The surface this nanobody covers on its target, a Streptomyces anti-anti-sigma factor, consists of one face of a helix and a neighbouring β-strand. All structures and outcomes here are computed; no affinity has been measured.

Target sequence: MRTRGIWERALERAVREGEDVYYLELSALTFVDVAGAGALADAARNLGGQRRLVLDRPPDALPRILDLLWPGLPGIEVRTS

Starting nanobody: QVQLQESGGGLVQSGGSLRLSCAASRNIFSYDSMGWYRQAPGNQRELVASITSGGSTDYVDSVKGRFTISRDIAENTVYLQMNSLNPEDTAVYYCKGREPEEYFFLLYWGKGTQVTVSS

Co-folded model of the target and the binder:
């Protein structure tokens, strides 16, 4: 569950800083599994209605898992470049 | 809450100069790099210039020799000096800061400042 701590840290920062859009650059993250993607989905739901996470350069598996298991998840935008 | 605030844009004639400022609400050493991007209508946002926390700079080829990125640590501010401006430099200019975390980076963007170069 290494990635759960990543999302919890990111959520903590997002809440503390009060921004409407939070940009995370994930090129240093090498691996995400289903449990890690689920933790991210839970974090996105806890952000509130107008806030979004924008994920830049995530591991390739992450957008595939989210599209498969959490289609149409509000609060997350994924960017490959 | 705005983490990065740009200023200094405006209308200038071709051949003129402008200096853009990006004021950070936090210590600029929180960022391992800061930089300037620009976006013209109908185009993607592109890097213009960057400066690392160690002071190393990088520029897109089209601005080399005309633009200079610098910083004032005491004022928590990054600058872009733009000389010899031409109409192709017309764009909204955005300040970006990158803050490292253990396994990811946080990216902060300013709201942008319009630069318009008339012929």
């Amino acid at each position: 569950m290494r990635t759960r701590g990543i999302w919890e840290r990111a959520l903590e920062r997002a809440v503390r800083e009060g921004e409407d859009v939070y940009y995370l650059e994930l090129s240093a993250l090498t691996f995400v599994d289903v449990a890690g993607a689920g933790a991210l989905a839970d974090a996105a739901r806890n952000l509130g209605g107008q806030r979004r996470l924008v994920l830049d350069r995530p591991p390739d598996a992450l957008p595939r898992i989210l599209d498969l298991l959490w289609p149409g998840l509000p609060g997350i935008e994924v960017r490959t470049s | 809450q705005v983490q990065l605030q740009e200023s200094g844009g405006g209308l200038v004639q071709s051949g003129g100069s402008l200096r853009l400022s990006c004021a950070a609400s936090r210590n600029i050493f929180s960022y391992d790099s800061m930089g300037w991007y620009r976006q013209a209508p109908g185009n993607q946002r592109e890097l213009v210039a960057s400066i690392t926390s160690g002071g190393s700079t990088d520029y897109v080829d089209s601005v080399k020799g005309r633009f200079t990125i610098s910083r004032d640590i005491a004022e928590n501010t990054v600058y872009l000096q733009m000389n010899s401006l031409n109409p192709e430099d017309t764009a909204v200019y955005y300040c970006k800061g990158r803050e490292p975390e253990e396994y990811f980076f946080l990216l902060y963007w300013g709201k942008g400042t319009q630069v318009t170069v008339s012929s």

Numbering runs sequentially along each chain, without an antibody scheme. The target's helix presents Ile6, Arg9, Ala10, Arg13 and Glu17, and its strand Tyr23, Leu24 and Glu25. The nanobody meets them mainly through CDR3, including positions 99 to 108, while position 26 of CDR1 lies near the helix. Each round mutates the nanobody's best design so far, called the reference.

## Round 1

Leu107Val + Tyr108Leu sharply reduces predicted binding. In the reference, Leu107 makes a backbone hydrogen bond to target Tyr23 and rests against Tyr23 and Glu25, while Tyr108 hydrogen-bonds to the target's Arg13 and Glu17. Valine is shorter and leucine lacks a hydroxyl, so both attachments may suffer. The variant has no reliable modelled pose.

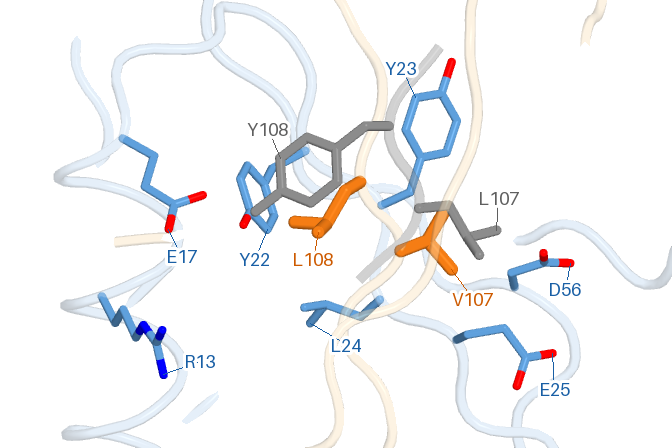
Leu107Val + Tyr108Leu near Arg13, Glu17, Tyr23 and Glu25, with old side chains gray, new ones orange and target residues blue. Each close-up shows one of several predicted models, with close polar atoms joined by dashes; the description keeps to bonds found in a majority of the models.

## Round 2

With Arg26Tyr + Phe105Trp, predicted binding is essentially unchanged. Tyr26 removes a positive charge near target Arg13 and hydrogen-bonds to Glu17, but the binder's Tyr108 trades its own Glu17 bond for one to target Tyr22. Trp105 keeps the backbone bond to target Glu25 and also reaches Ala28. Gains and losses may cancel, and neither mutation is kept.

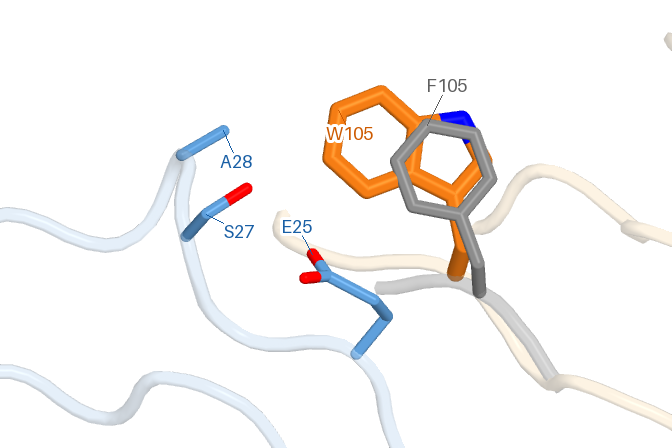
Phe105Trp beside target Glu25, Ser27 and Ala28.

## Round 3

Glu99Gly + Tyr103Ser + Phe104Ile + Leu107Val comes out far behind in the prediction. Glu99 had a salt bridge to target Arg13, Tyr103 touched Ile6, and Phe104 lay among Ile6, Arg9, Ala10, Leu24 and Leu26. All four replacements are smaller, which plausibly strips away too much contact; no dependable complex emerges.

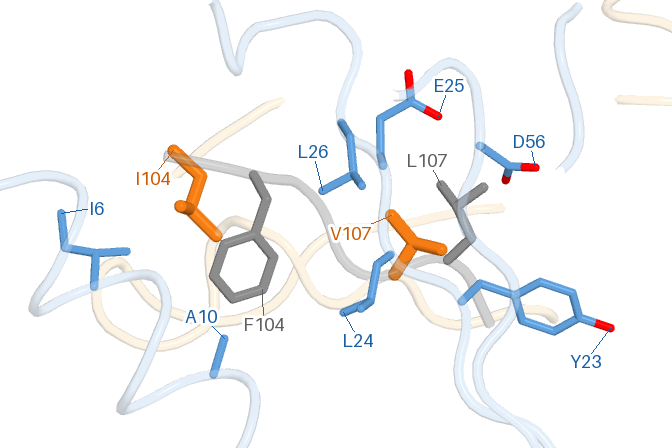
Leu107Val and Phe104Ile with target Ile6, Ala10, Tyr23 and Leu26.

## Round 4

The calculation strongly disfavors Phe104Ile + Leu106Asp. Both original side chains contact target Leu24, and Leu106 also leans on Arg13. Isoleucine lacks the broad ring, and aspartate brings charge to a partly nonpolar site. Either could explain why the binder cannot be placed with confidence.

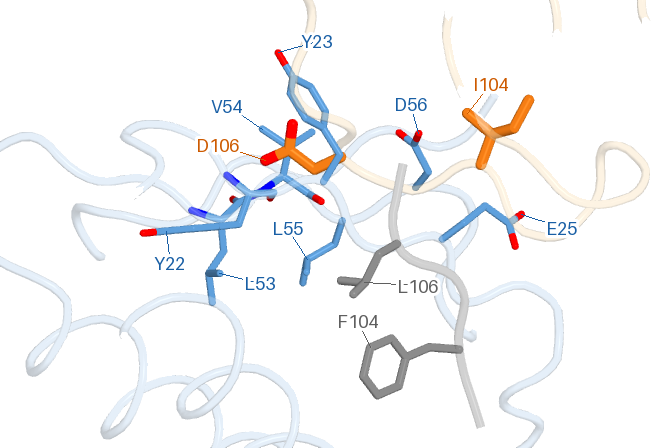
Phe104Ile + Leu106Asp, laid onto the reference pose, near target Tyr22, Tyr23 and Glu25.

## Round 5

Computed binding goes down steeply with Leu107Pro + Tyr108Arg. Proline has no backbone NH and suits strand pairing poorly, a likely problem opposite target Tyr23. Arginine at 108 could pair with the target's Glu17 but would also face Arg13. The pose is too uncertain to test either idea.

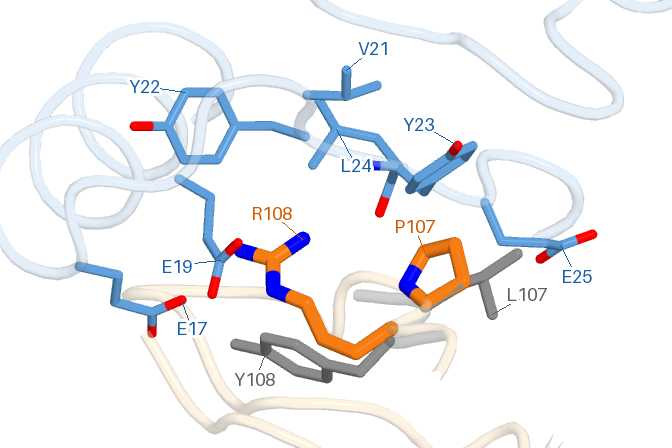
Leu107Pro + Tyr108Arg on the reference pose, with target Glu17, Tyr23 and Glu25.

## Round 6

Tyr103Ile + Leu106Glu + Leu107Tyr + Tyr108His is heavily disfavored by the calculation. Glutamate replaces the leucine against target Leu24, a bulky ring replaces the one against Tyr23, and histidine may not span Arg13 and Glu17 as tyrosine does. Without a credible pose, the causes cannot be separated.

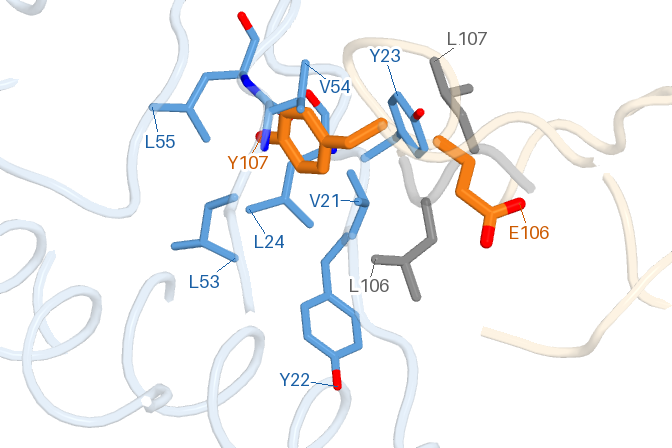
Leu107Tyr and Leu106Glu on the reference pose, near target Tyr22, Tyr23 and Leu24.

## Round 7

Arg26Tyr + Glu101Met improves predicted binding. Tyr26 now lies against target Arg13, where arginine brought a like charge, and hydrogen-bonds to Glu17. Met101 gives up salt bridges to the target's Arg9 and Arg13 and settles on Ala10. The binder's Phe104 exchanges target Ile6 for Trp7, and Leu106 also reaches Ala10.

Nonpolar cover on the helix may be worth more than exposed salt bridges, which compete with water. Round 2 points toward Met101 as a contributor but does not isolate it. Both mutations enter the reference.

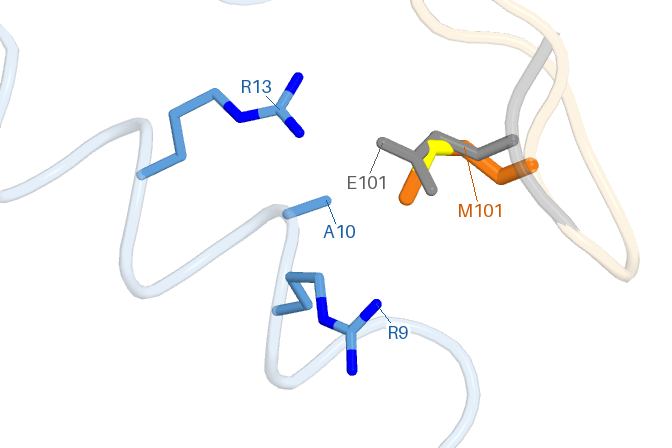
Glu101Met beside target Arg9, Ala10 and Arg13.

## Round 8

For Tyr26Phe + Tyr103Trp + Phe104Thr + Phe105Trp, predicted binding falls a long way. Phe26 lacks the hydroxyl for bonding to target Glu17, and small, polar threonine replaces the ring among Trp7, Ala10, Leu24 and Leu26. No firm pose results. Trp105 was tolerated in round 2, making position 104 a likelier suspect.

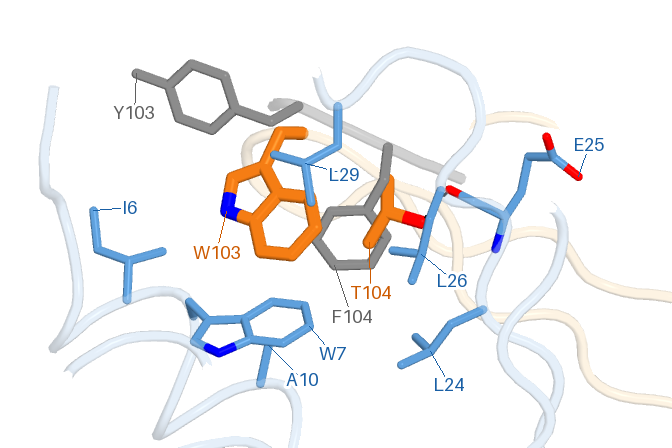
Phe104Thr and Tyr103Trp with target Ile6, Trp7, Ala10 and Leu26.

## Round 9

Phe29Ser + Glu99Gln + Tyr103Gln + Phe105Tyr comes out ahead in the prediction. Gln99 turns the salt bridge to target Arg13 into a hydrogen bond, Gln103 only grazes Ile6, Ala28 and Leu29, and Tyr105 retains the backbone bond to Glu25. Binder position 29 has no lasting contact before or after. Tyr108 regains its bond to target Glu17, lost in round 7, but Phe104 and Leu106 leave target Leu24. These mixed contacts do not clearly explain the gain. All four mutations carry forward.

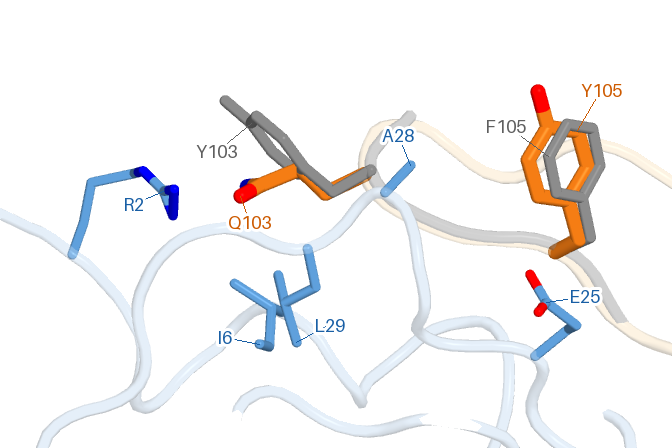
Phe105Tyr and Tyr103Gln near target Ile6, Glu25, Ala28 and Leu29.

## Round 10

Tyr26Trp + Tyr105Trp + Leu106Arg + Leu107His greatly reduces predicted binding. Leu106, here against target Tyr22, becomes a cation close to an arginine-rich helix, and Leu107 becomes polar. Tryptophan may also fail to reproduce Tyr26's bond to target Glu17. The model finds no trustworthy arrangement.

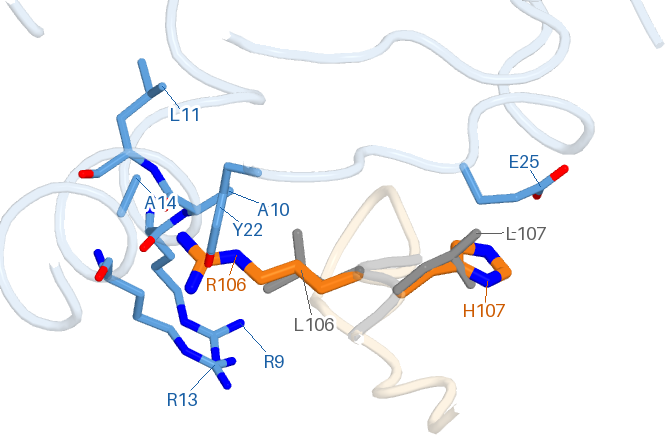
Leu107His and Leu106Arg on the reference pose, with target Arg13, Tyr22 and Glu25.

## Round 11

Computed binding goes down with Tyr26Arg + Gln99Glu + Met101Glu + Tyr105Phe, which restores four starting residues. Both glutamates recover their salt bridges to the target's arginines, and Arg26 forms one with Glu17, though it again sits near Arg13. The packing of Tyr26 and Met101 against the helix is lost. Charge pairing appears to be a poor substitute for it.

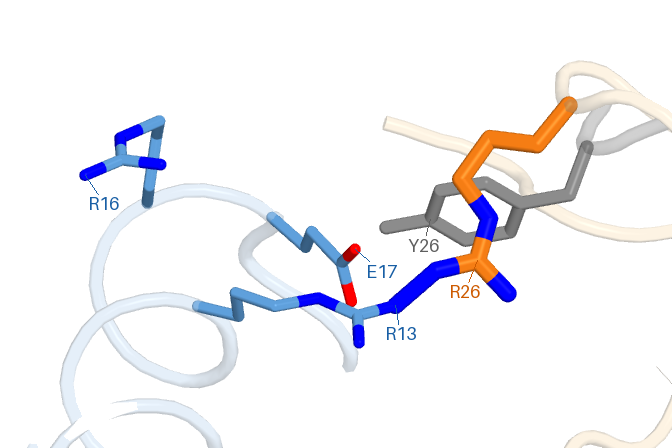
Tyr26Arg beside target Arg13, Arg16 and Glu17.

## Round 12

Asp32Tyr + Leu107Gly lands far behind in the prediction, with no secure pose. Asp32, in CDR1, has no steady target contact, whereas glycine removes the side chain resting on target Tyr23 and Glu25 and loosens the backbone. Position 107 is the more probable cause, although Tyr32 could act indirectly.

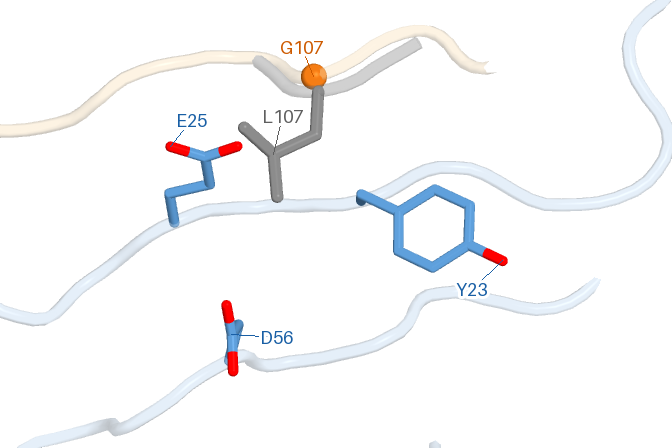
Leu107Gly opposite target Tyr23, Glu25 and Asp56.

## Round 13

Gln99Trp + Gln103Arg is favored by the calculation. Trp99 replaces a hydrogen bond with packing against target Arg13, a natural partner for an aromatic ring. Arg103 lies along the target's Ile6 and Leu29, which glutamine only brushed, presumably using its long aliphatic stem. Phe104 and Leu106 also return to target Leu24. The pair joins the reference, with the credit undivided.

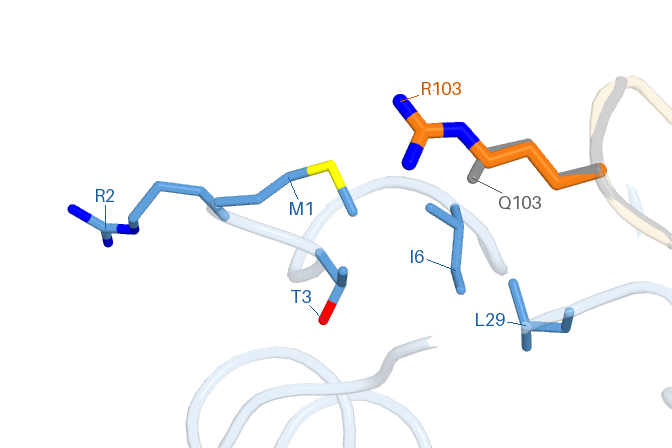
Gln103Arg near target Met1, Ile6 and Leu29.

## Round 14

Under Tyr26Arg + Trp99Glu, predicted binding is much reduced. Tyr26 had hydrogen-bonded to the target's Arg13, Arg16 and Glu17. Arg26 pairs with Glu17 but crowds Arg13 with like charge, Glu99 swaps ring packing for a salt bridge to Arg13, and the binder's Gln3 and Tyr108 lose contact with Glu17. As in round 11, extra salt bridges seem not to repay the loss.

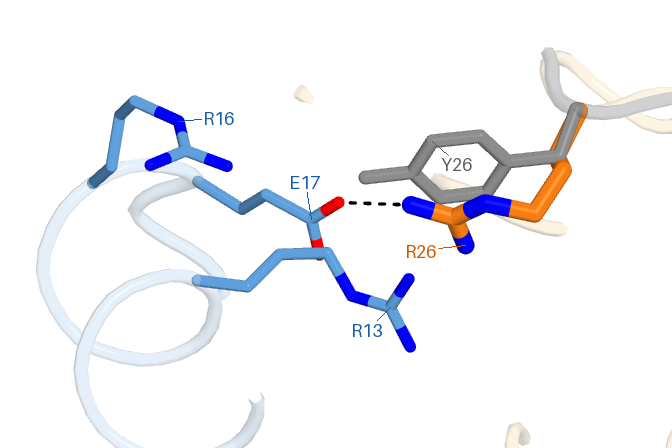
Tyr26Arg with target Arg13, Arg16 and Glu17.

## Round 15

Leu106Gln + Leu107Tyr drives computed binding far down. Glutamine puts a polar amide where leucine covered target Ala10 and Leu24, and tyrosine may be too large beside Tyr23 and Glu25. Both remain conjectures, as the pose is unresolved.

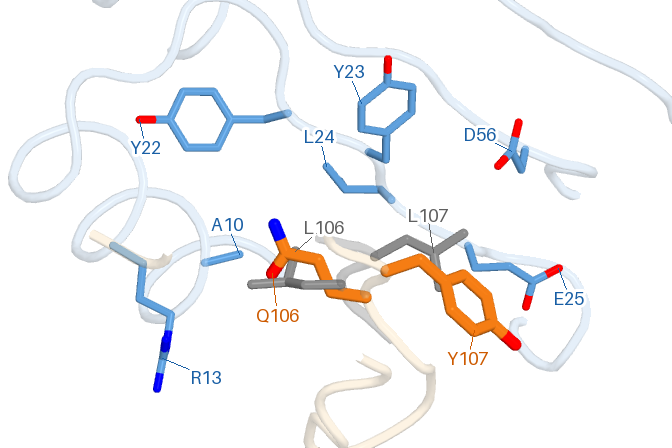
Leu106Gln + Leu107Tyr on the reference pose, near target Ala10, Tyr23 and Leu24.

## Round 16

Leu107Lys + Tyr108Asp is disfavored by a wide margin in the calculation. Lysine might in principle pair with target Glu25, and aspartate with Arg13, yet no convincing complex forms. Losing leucine's fit and tyrosine's ring, and placing an acid near target Glu17, may outweigh any attraction.

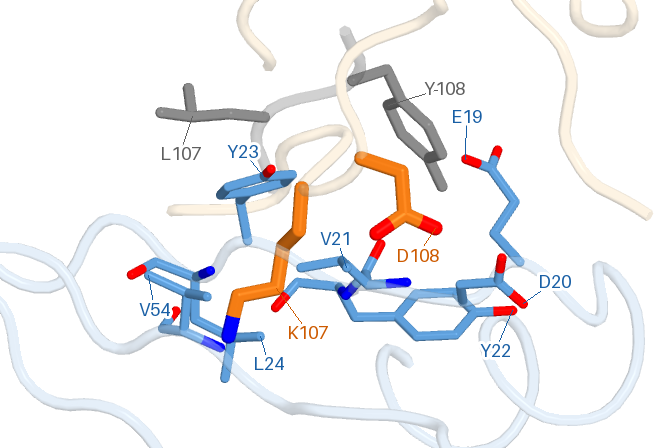
Leu107Lys + Tyr108Asp on the reference pose, near target Glu19, Tyr22 and Tyr23.

## The resulting design

The best design is that of round 13, carrying Arg26Tyr + Phe29Ser + Glu99Trp + Glu101Met + Tyr103Arg + Phe105Tyr relative to the start. Its predicted binding is greatly improved, and its interface is modelled with confidence.

Final nanobody: QVQLQESGGGLVQSGGSLRLSCAASYNISSYDSMGWYRQAPGNQRELVASITSGGSTDYVDSVKGRFTISRDIAENTVYLQMNSLNPEDTAVYYCKGRWPMERFYLLYWGKGTQVTVSS

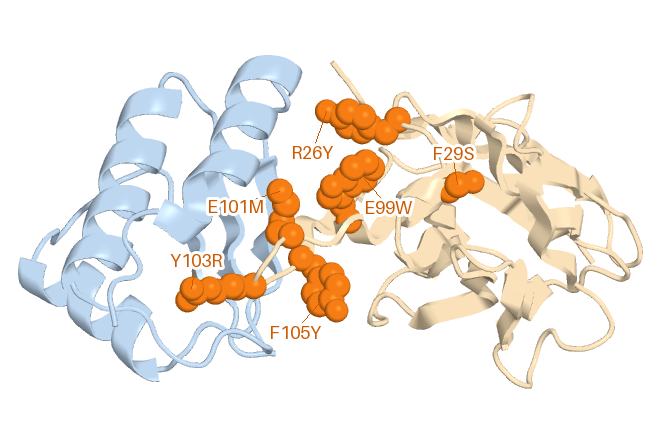
The whole final complex, target pale blue and binder pale orange, with side chains that differ from the start as orange spheres.

The predictions favor a binder that pairs its backbone with the target's Tyr23 and Glu25 through positions 107 and 105, while keeping Phe104 and Leu106 on the nonpolar patch around target Ala10 and Leu24. Leucine is preferred at 107 and tyrosine at 108. Every variant altering 104, 106, 107 or 108 loses its pose, although none is a single mutation. Position 105 accepts several aromatics, and 103 tolerates varied side chains, with arginine in the best design.

Along the helix, the predictions favor large uncharged residues: Tyr26 against target Arg13 and Glu17, Trp99 over Arg13, and Met101 on Arg9 and Ala10. They argue against answering the target's arginines with glutamates at 99 and 101, and against arginine at 26, a smaller residue at 104, a polar one at 106, or replacing Leu107.